# Mutating a nanobody against a cyanobacterial transposase

The target is a transposase from Cyanophyceae.

Target sequence: MSEATLSISITELIPMLTAIAERNWEKFKEVEKQFVTKHGVEAWEEFFAFRLKPALDKDSDRWLLIQWCSQGIKSIKTVA

Starting nanobody, numbered sequentially along the chain: QVQLVESGGGMVQPGGSLRLSCAASGFISRFSYLSWVRRAPGKGPEWVSVISLLDGLTSYADSVEGRFTISRDNAKNTLYLQMNSLKPEDTALYYCARGRASSDGGQYDYWGQGTQVTVSS

Here is the predicted structure of the unmutated complex.
């Protein structure tokens, strides 16, 4: 793992963990969007799966999942 | 491209059970979430349940917790919703939907056509 990759992982992880610990969905969305803008969606999915999600307790993991599911409903423009 | 096809809906009396299926075709990333979403007559969409394809974590809306069970069969690429102790309030068109691990506005980018569940005496 390169030093640049390690630095990115540490730098990106802390703000996301902070937002989740605070149960602050709006802050989490902002940090995630910045990550995706900078690194792309594929990098986000790998980072989420292998860095962020393993660092969450079960309650935080479920909280985040519920936020995504609830927000996905609110942003539906068309349903089938 | 991903296609989702629901089945297993029907008419059932209160207290009855149904099992919905969602057959998926095409590639679905292990980073995906699969949800059941329902739309009752005259109402907007309501999220029902979700399963993470990465680790199998599940969650349920309060209104169905303890009565509904989401599951999937990886080998058949099929999502299930076991619905027990059905109530008239569960009457709705049930959709399965795919989302990605992203908070961006396209959280559900693939939807099925829906299967109707009607709970009445």
């Amino acid at each position: 793992m390169s030093e640049a990759t390690l630095s990115i992982s540490i730098t990106e992880l802390i703000p996301m963990l902070t937002a989740i610990a605070e149960r602050n969905w709006e802050k989490f969305k902002e940090v995630e969007k910045q990550f995706v803008t900078k690194h792309g969606v594929e990098a986000w999915e790998e980072f989420f799966a292998f860095r962020l999600k393993p660092a969450l307790d079960k309650d935080s993991d479920r909280w985040l999942l519920i936020q995504w599911c609830s927000q996905g409903i609110k942003s539906i423009k068309t349903v089938a | 491209q991903v296609q989702l096809v629901e089945s297993g809906g029907g008419m059932v009396q209160p207290g009855g059970s149904l099992r919905l299926s969602c057959a998926a075709s095409g590639f679905i990333s292990r980073f995906s979430y699969l949800s059941w979403v329902r739309r009752a007559p005259g109402k907007g969409p309501e999220w029902v349940s979700v399963i993470s394809l990465l680790d199998g974590l599940t969650s349920y809306a309060d209104s169905v917790e303890g009565r509904f069970t989401i599951s999937r069969d990886n080998a058949k690429n099929t999502l299930y919703l076991q619905m027990n102790s059905l109530k008239p309030e569960d009457t709705a068109l049930y959709y399965c939907a795919r989302g990605r691990a992203s908070s961006d506005g396209g959280q559900y980018d693939y939807w099925g056509q829906g299967t109707q569940v009607t709970v009445s005496s």

Every structure and binding outcome here is a computed prediction, and nothing has been measured.

## Arg100Met

Q: The binder's Arg100, in CDR3, forms a salt bridge with target Glu45. What happens with methionine there?

A: Predicted binding is weaker, so the starting design stays. Methionine still rests against Glu45 but is neutral, which suggests that the charge pairing matters.

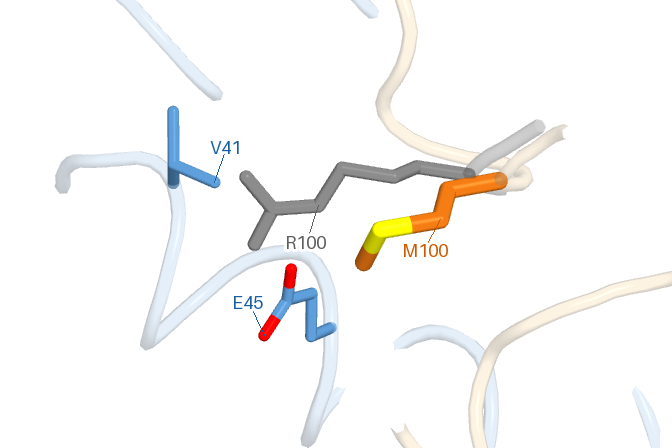
Arg100Met, with the old side chain in gray, the new one in orange, and target Val41 and Glu45 in blue. Each close-up shows one of several predicted models, with close polar atoms joined by dashes; the text counts only contacts that most of the models share.

## Arg100Lys/Tyr108Ile

Q: In CDR3, Arg100 pairs with target Glu45, and Tyr108 lies against target Gly72 and Ile73. How do lysine and isoleucine compare?

A: They make a poorer predicted binder and are dropped. Lys100 has no steady partner, while Ile108 touches target Gly72 and Ile76. Positive charge alone may not secure the salt bridge, though either mutation could be responsible.

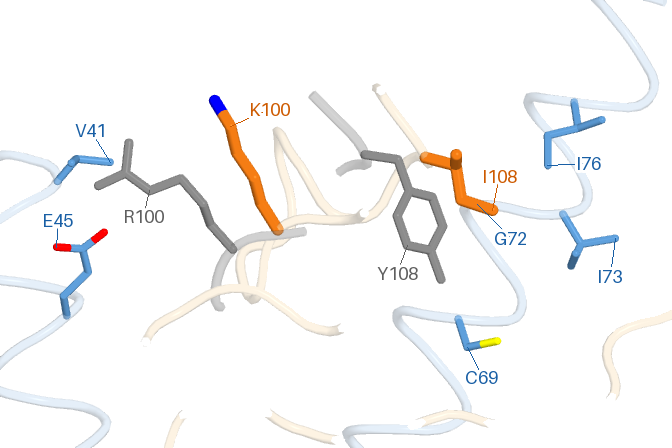
Arg100Lys/Tyr108Ile with target Glu45, Gly72, Ile73 and Ile76.

## Ser102Thr

Q: Ser102 in CDR3 only grazes target Glu32, Trp44 and Trp68. What does threonine do?

A: It brings a predicted gain and is carried forward. Thr102 hydrogen-bonds to Glu32, perhaps because its branched side chain holds the hydroxyl in a suitable orientation.

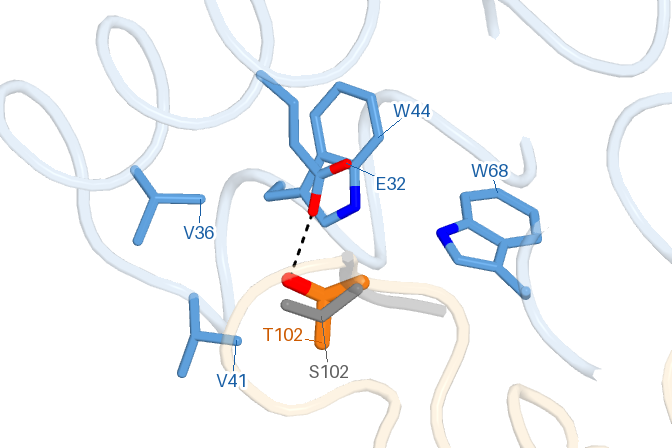
Ser102Thr with target Glu32, Trp44 and Trp68.

## Asp55Gln

Q: Asp55 in CDR2 forms a salt bridge with target Lys53 but sits near the like charge of target Asp61. How does neutral glutamine fare?

A: Predicted binding is weaker than for the best design so far, so Asp55 stays. Gln55 only brushes Lys53, and binder Leu54 loses contact with target Ala49 and Lys53. The salt bridge seems to outweigh any repulsion.

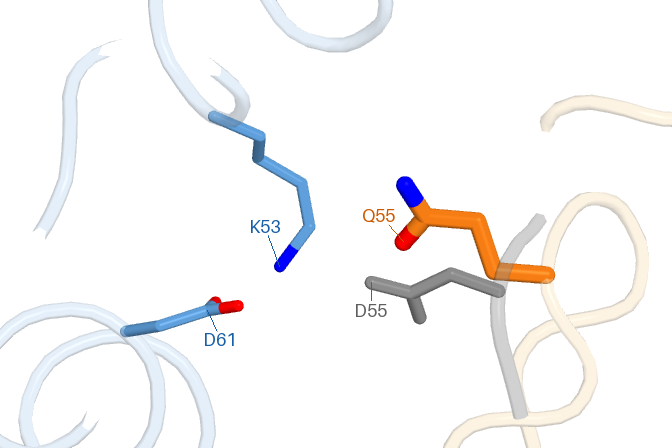
Asp55Gln with target Lys53 and Asp61.

## Leu54Tyr

Q: Leu54 in CDR2 rests on target Ala49 and Lys53. What follows when it becomes tyrosine?

A: A predicted loss follows, and leucine remains. Tyr54 keeps both contacts and hydrogen-bonds to the Ala49 backbone, but binder Phe31, Asp55 and Arg100 each lose some packing. The larger ring may shift the fit elsewhere.

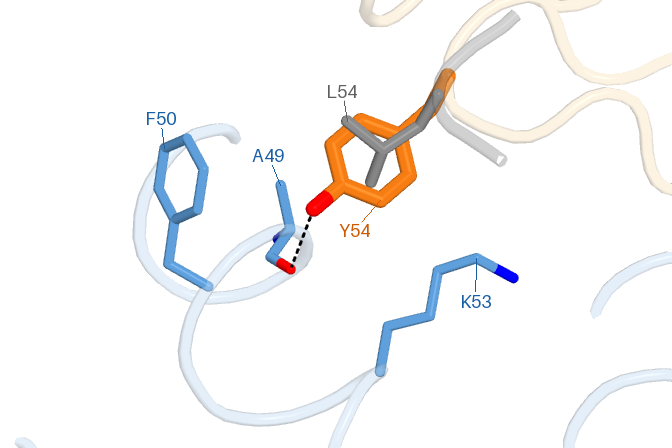
Leu54Tyr with target Ala49, Phe50 and Lys53.

## Gly99Leu/Ala101Pro

Q: In CDR3, Gly99 has no steady partner, while Ala101 touches target Phe48 and Trp68 and makes a backbone hydrogen bond to target Trp44. What do leucine and proline change?

A: Predicted binding is stronger, and both mutations are kept. Leu99 settles against target Trp68 and Cys69, and Pro101 preserves alanine's contacts. Added hydrophobic packing and a stiffer loop could each help, but this trial cannot separate them.

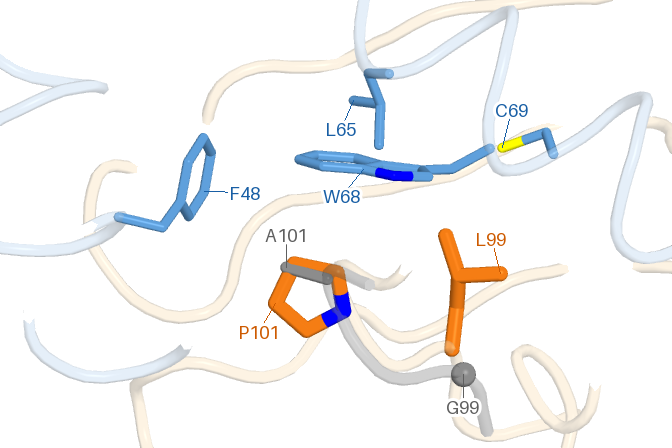
Gly99Leu/Ala101Pro with target Phe48, Trp68 and Cys69.

## Ser52Asp

Q: Ser52 in CDR2 lightly touches target Lys53. How does aspartate do there?

A: The variant is a poorer predicted binder and is set aside. Asp52 gains a salt bridge with Lys53, so the contacts do not explain the result. One possibility is the cost of another negative charge near binder Asp55.

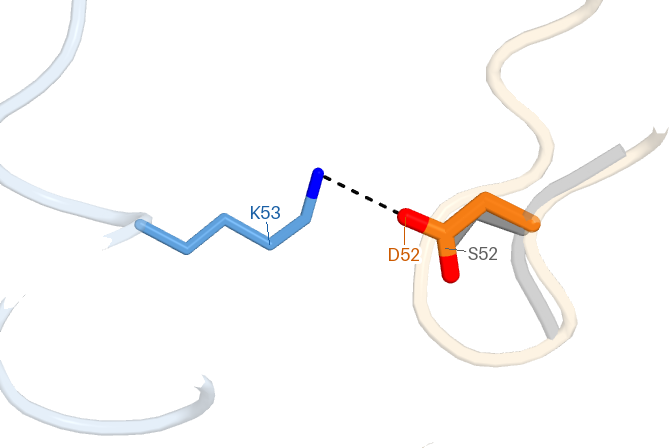
Ser52Asp with target Lys53.

## Asp104Leu

Q: Asp104 in CDR3 makes no lasting contact with the target. What is the effect of leucine?

A: This is a better predicted binder, and it becomes the best design so far. Leu104 lies against target Glu32, Lys33 and Val36. It probably helps by adding nonpolar contact and removing a negative charge near Glu32.

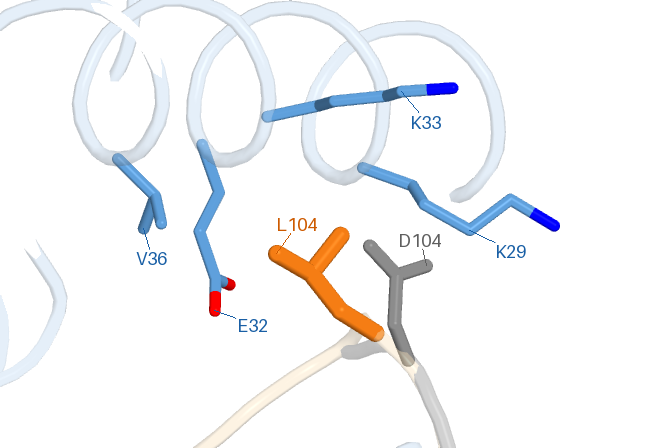
Asp104Leu with target Glu32, Lys33 and Val36.

## Val50Ala

Q: Val50 in CDR2 sits against target Leu65 and Cys69. What if it shrinks to alanine?

A: Predicted binding is about the same, and valine stays. Ala50 loses Cys69 but keeps Leu65, which binder Ser59 now also touches, possibly making up the difference.

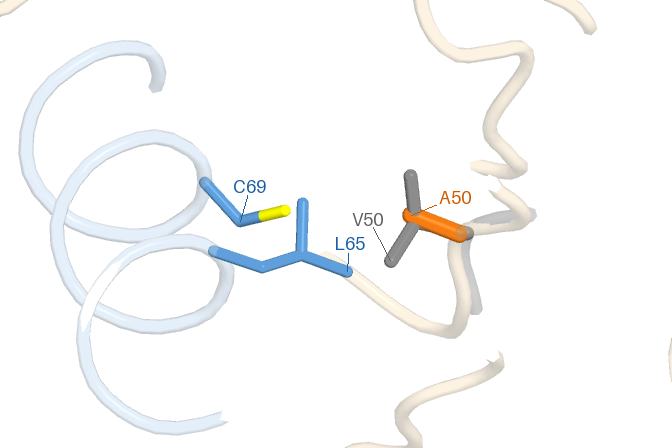
Val50Ala with target Leu65 and Cys69.

## Val50Met

Q: What if the same valine, beside target Leu65 and Cys69, grows to methionine?

A: The predicted loss is large, and the mutation is dropped. Met50 keeps both partners, but binder Tyr108 loses its hydrogen bond to the Cys69 backbone and its contact with target Ile76. The longer side chain may crowd this part of the interface.

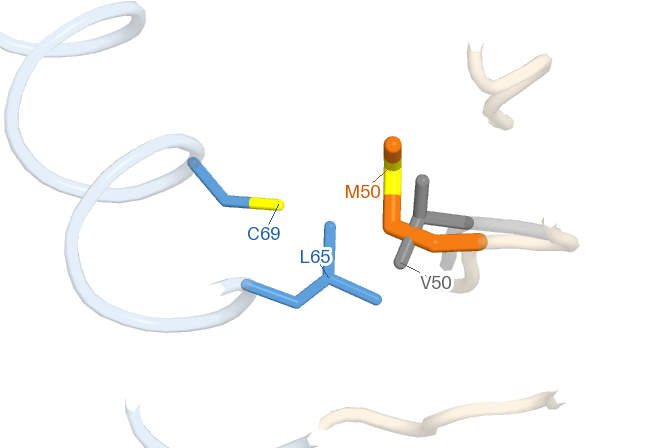
Val50Met with target Leu65 and Cys69.

## Tyr33Asn

Q: Tyr33 in CDR1 contacts target Phe48, Leu65 and Trp68. How does the smaller asparagine compare?

A: Predicted binding hardly changes, so tyrosine is retained. Asn33 reaches only Leu65, while binder Leu57 and Ser59 pick up target Leu65 and Ile66, respectively. These contacts may offset the missing ring.

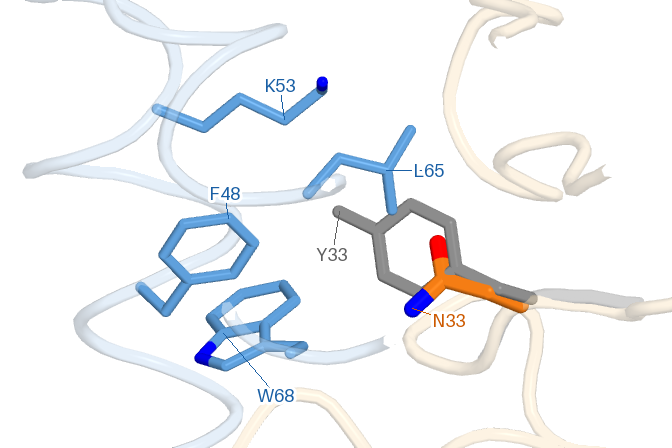
Tyr33Asn with target Phe48, Leu65 and Trp68.

## Arg100Val/Gln107Val

Q: In CDR3, Arg100 pairs with target Glu45 and Gln107 touches target Gly72. What happens with valine at both positions?

A: Predicted binding is much weaker, and neither is kept. Both valines lack steady target contacts, and binder Leu99 loses target Trp68. The missing salt bridge probably contributes, as with the other Arg100 mutations, but the share due to Gln107Val is unknown.

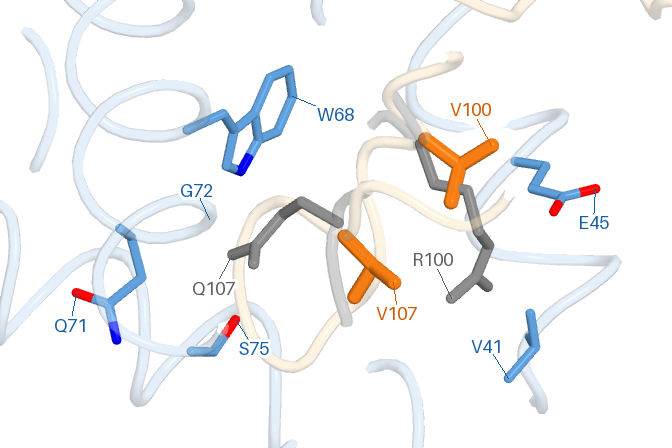
Arg100Val/Gln107Val with target Glu45, Trp68 and Gly72.

## Asp55Gly

Q: Asp55 both leans on target Lys53 and pairs with its charge. What does removing this CDR2 side chain do?

A: It gives a predicted loss, so aspartate remains. Gly55 has no steady partner, and binder Leu54 again parts from target Ala49 and Lys53. As with glutamine, this suggests that the salt bridge helps position the loop.

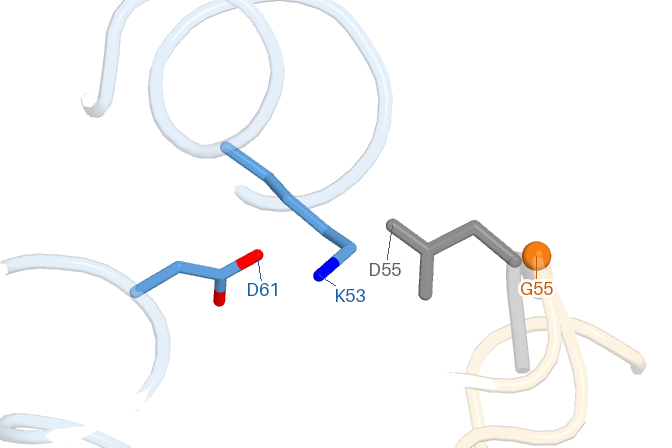
Asp55Gly with target Lys53 and Asp61.

## Thr58Met

Q: Thr58 in CDR2 hydrogen-bonds through its backbone to target Arg62. How does methionine fare?

A: Predicted binding stays about level, and the mutation is not adopted. Met58 makes the same bond, so the side chain probably matters little.

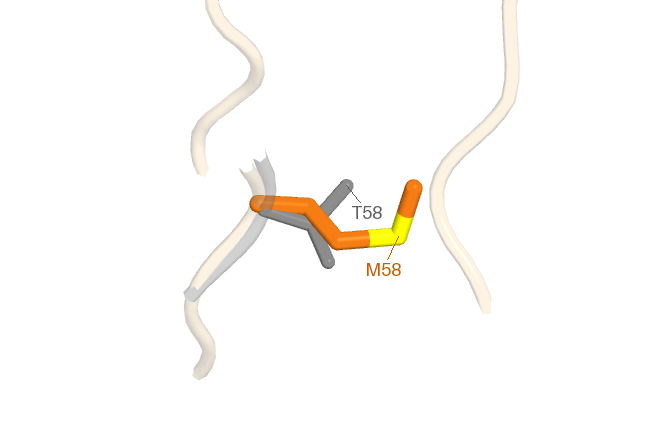
Thr58Met, with no target residue near enough to be drawn.

## Leu57Ser/Pro101Leu

Q: Leu57 in CDR2 lies along target Lys58, Asp61 and Arg62, while Pro101 in CDR3 meets target Trp44, Phe48 and Trp68. What do serine and leucine do in their places?

A: They make a far poorer predicted binder and are discarded. Ser57 merely skims target Lys53, and Leu101 keeps Phe48 and Trp68 but loses the backbone hydrogen bond to Trp44. Either change could account for the loss.

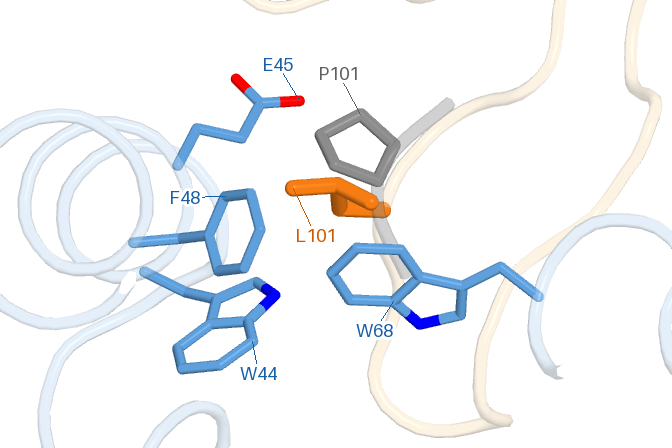
Pro101Leu with target Trp44, Phe48 and Trp68.

## Val50His/Leu57His

Q: Val50 touches target Leu65 and Cys69, and Leu57 touches target Lys58, Asp61 and Arg62. What comes of two histidines in CDR2?

A: A large predicted loss results, so neither is adopted. His50 keeps only Leu65, His57 has no steady partner, and binder Leu54 loses its packing. The polar rings may fit these sites badly, though their separate effects are unknown.

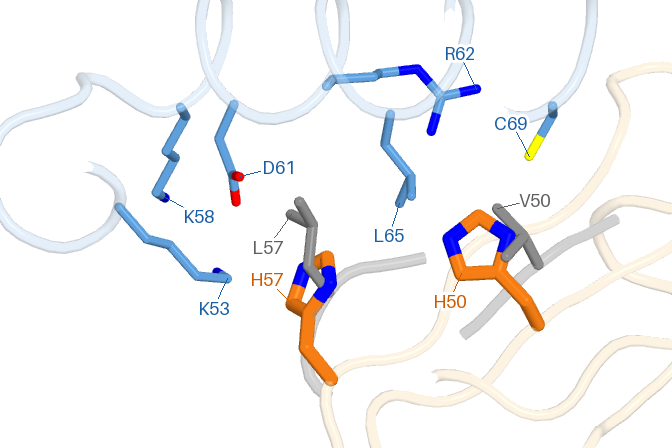
Val50His/Leu57His with target Lys58, Asp61, Arg62, Leu65 and Cys69.

## Tyr33Ala/Leu99Ser

Q: Tyr33 in CDR1 meets target Phe48, Leu65 and Trp68, and Leu99 in CDR3 meets target Trp68 and Cys69. How do alanine and serine compare?

A: Predicted binding is far weaker, and the pair is dropped. Ala33 makes no steady contact, and Ser99 scarcely reaches Cys69. Since position 33 tolerates asparagine, losing Leu99 may be the larger cost, but neither mutation is tested alone.

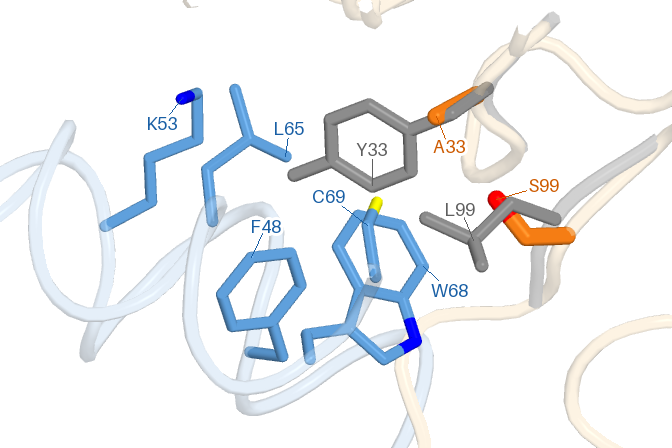
Tyr33Ala/Leu99Ser with target Phe48, Leu65, Trp68 and Cys69.

## Pro101Thr

Q: Pro101 in CDR3 sits against target Phe48 and Trp68, with its backbone hydrogen-bonded to target Trp44. What does threonine change?

A: The variant is a poorer predicted binder, so proline stays. Thr101 keeps the same contacts, though binder Tyr33 loses target Trp68 and binder Ser59 loses target Arg62. Proline's rigid, nonpolar ring may suit this aromatic patch better.

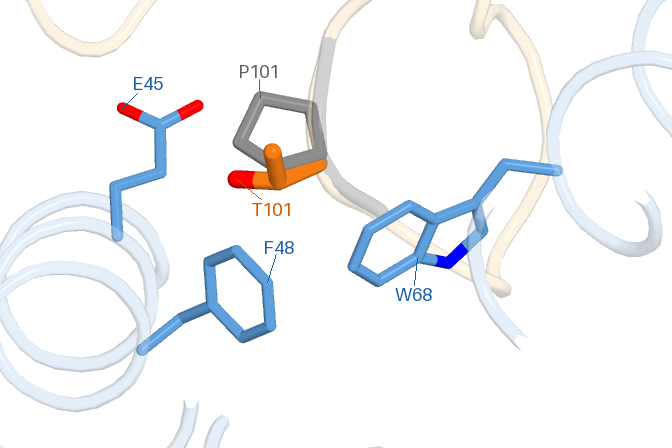
Pro101Thr with target Glu45, Phe48 and Trp68.

## Gly99Leu/Ala101Pro/Ser102Thr/Asp104Leu

The best design overall carries these four CDR3 mutations and is a far better predicted binder than the start, with a confidently modelled interface.

Final sequence: QVQLVESGGGMVQPGGSLRLSCAASGFISRFSYLSWVRRAPGKGPEWVSVISLLDGLTSYADSVEGRFTISRDNAKNTLYLQMNSLKPEDTALYYCARLRPTSLGGQYDYWGQGTQVTVSS

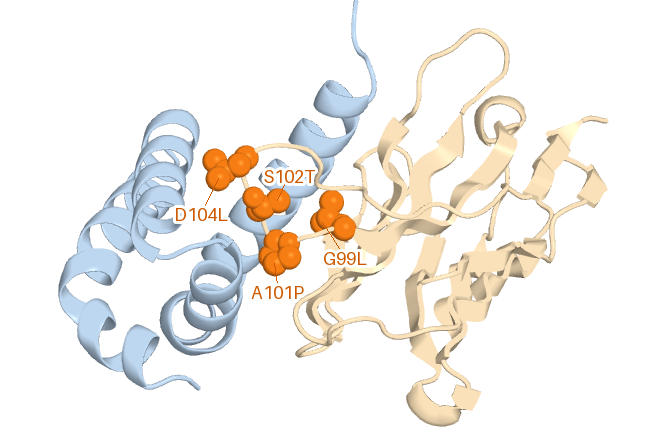
The whole final complex, with the target in pale blue, the binder in pale orange and the mutated side chains as orange spheres.

## What this target wants from a binder

The predictions favor a CDR3 that combines nonpolar packing with well-placed polar bonds to the target's helices. Leu99 and Pro101 cover target Phe48, Trp68 and Cys69, and Arg100 pairs with target Glu45. Thr102 and Ser103 hydrogen-bond to target Glu32, beside which leucine is preferred to aspartate at binder position 104.

In CDR2, they favor Asp55 facing target Lys53, leucine at 54 and probably 57, and a small nonpolar residue at 50. Binder Phe31 covers target Ala49 and Phe50, while Tyr108 and framework residues Val37, Pro45, Trp47 and Trp111 gather around target Ile73 and Ile76, although no trial isolates their roles. Binder positions 33 and 58 tolerate asparagine and methionine, respectively.

The predictions disfavor breaking either salt bridge, adding bulk at binder positions 50 or 54, placing aspartate at 52, or exchanging Pro101 for threonine. A new hydrogen bond or salt bridge does not by itself ensure stronger predicted binding.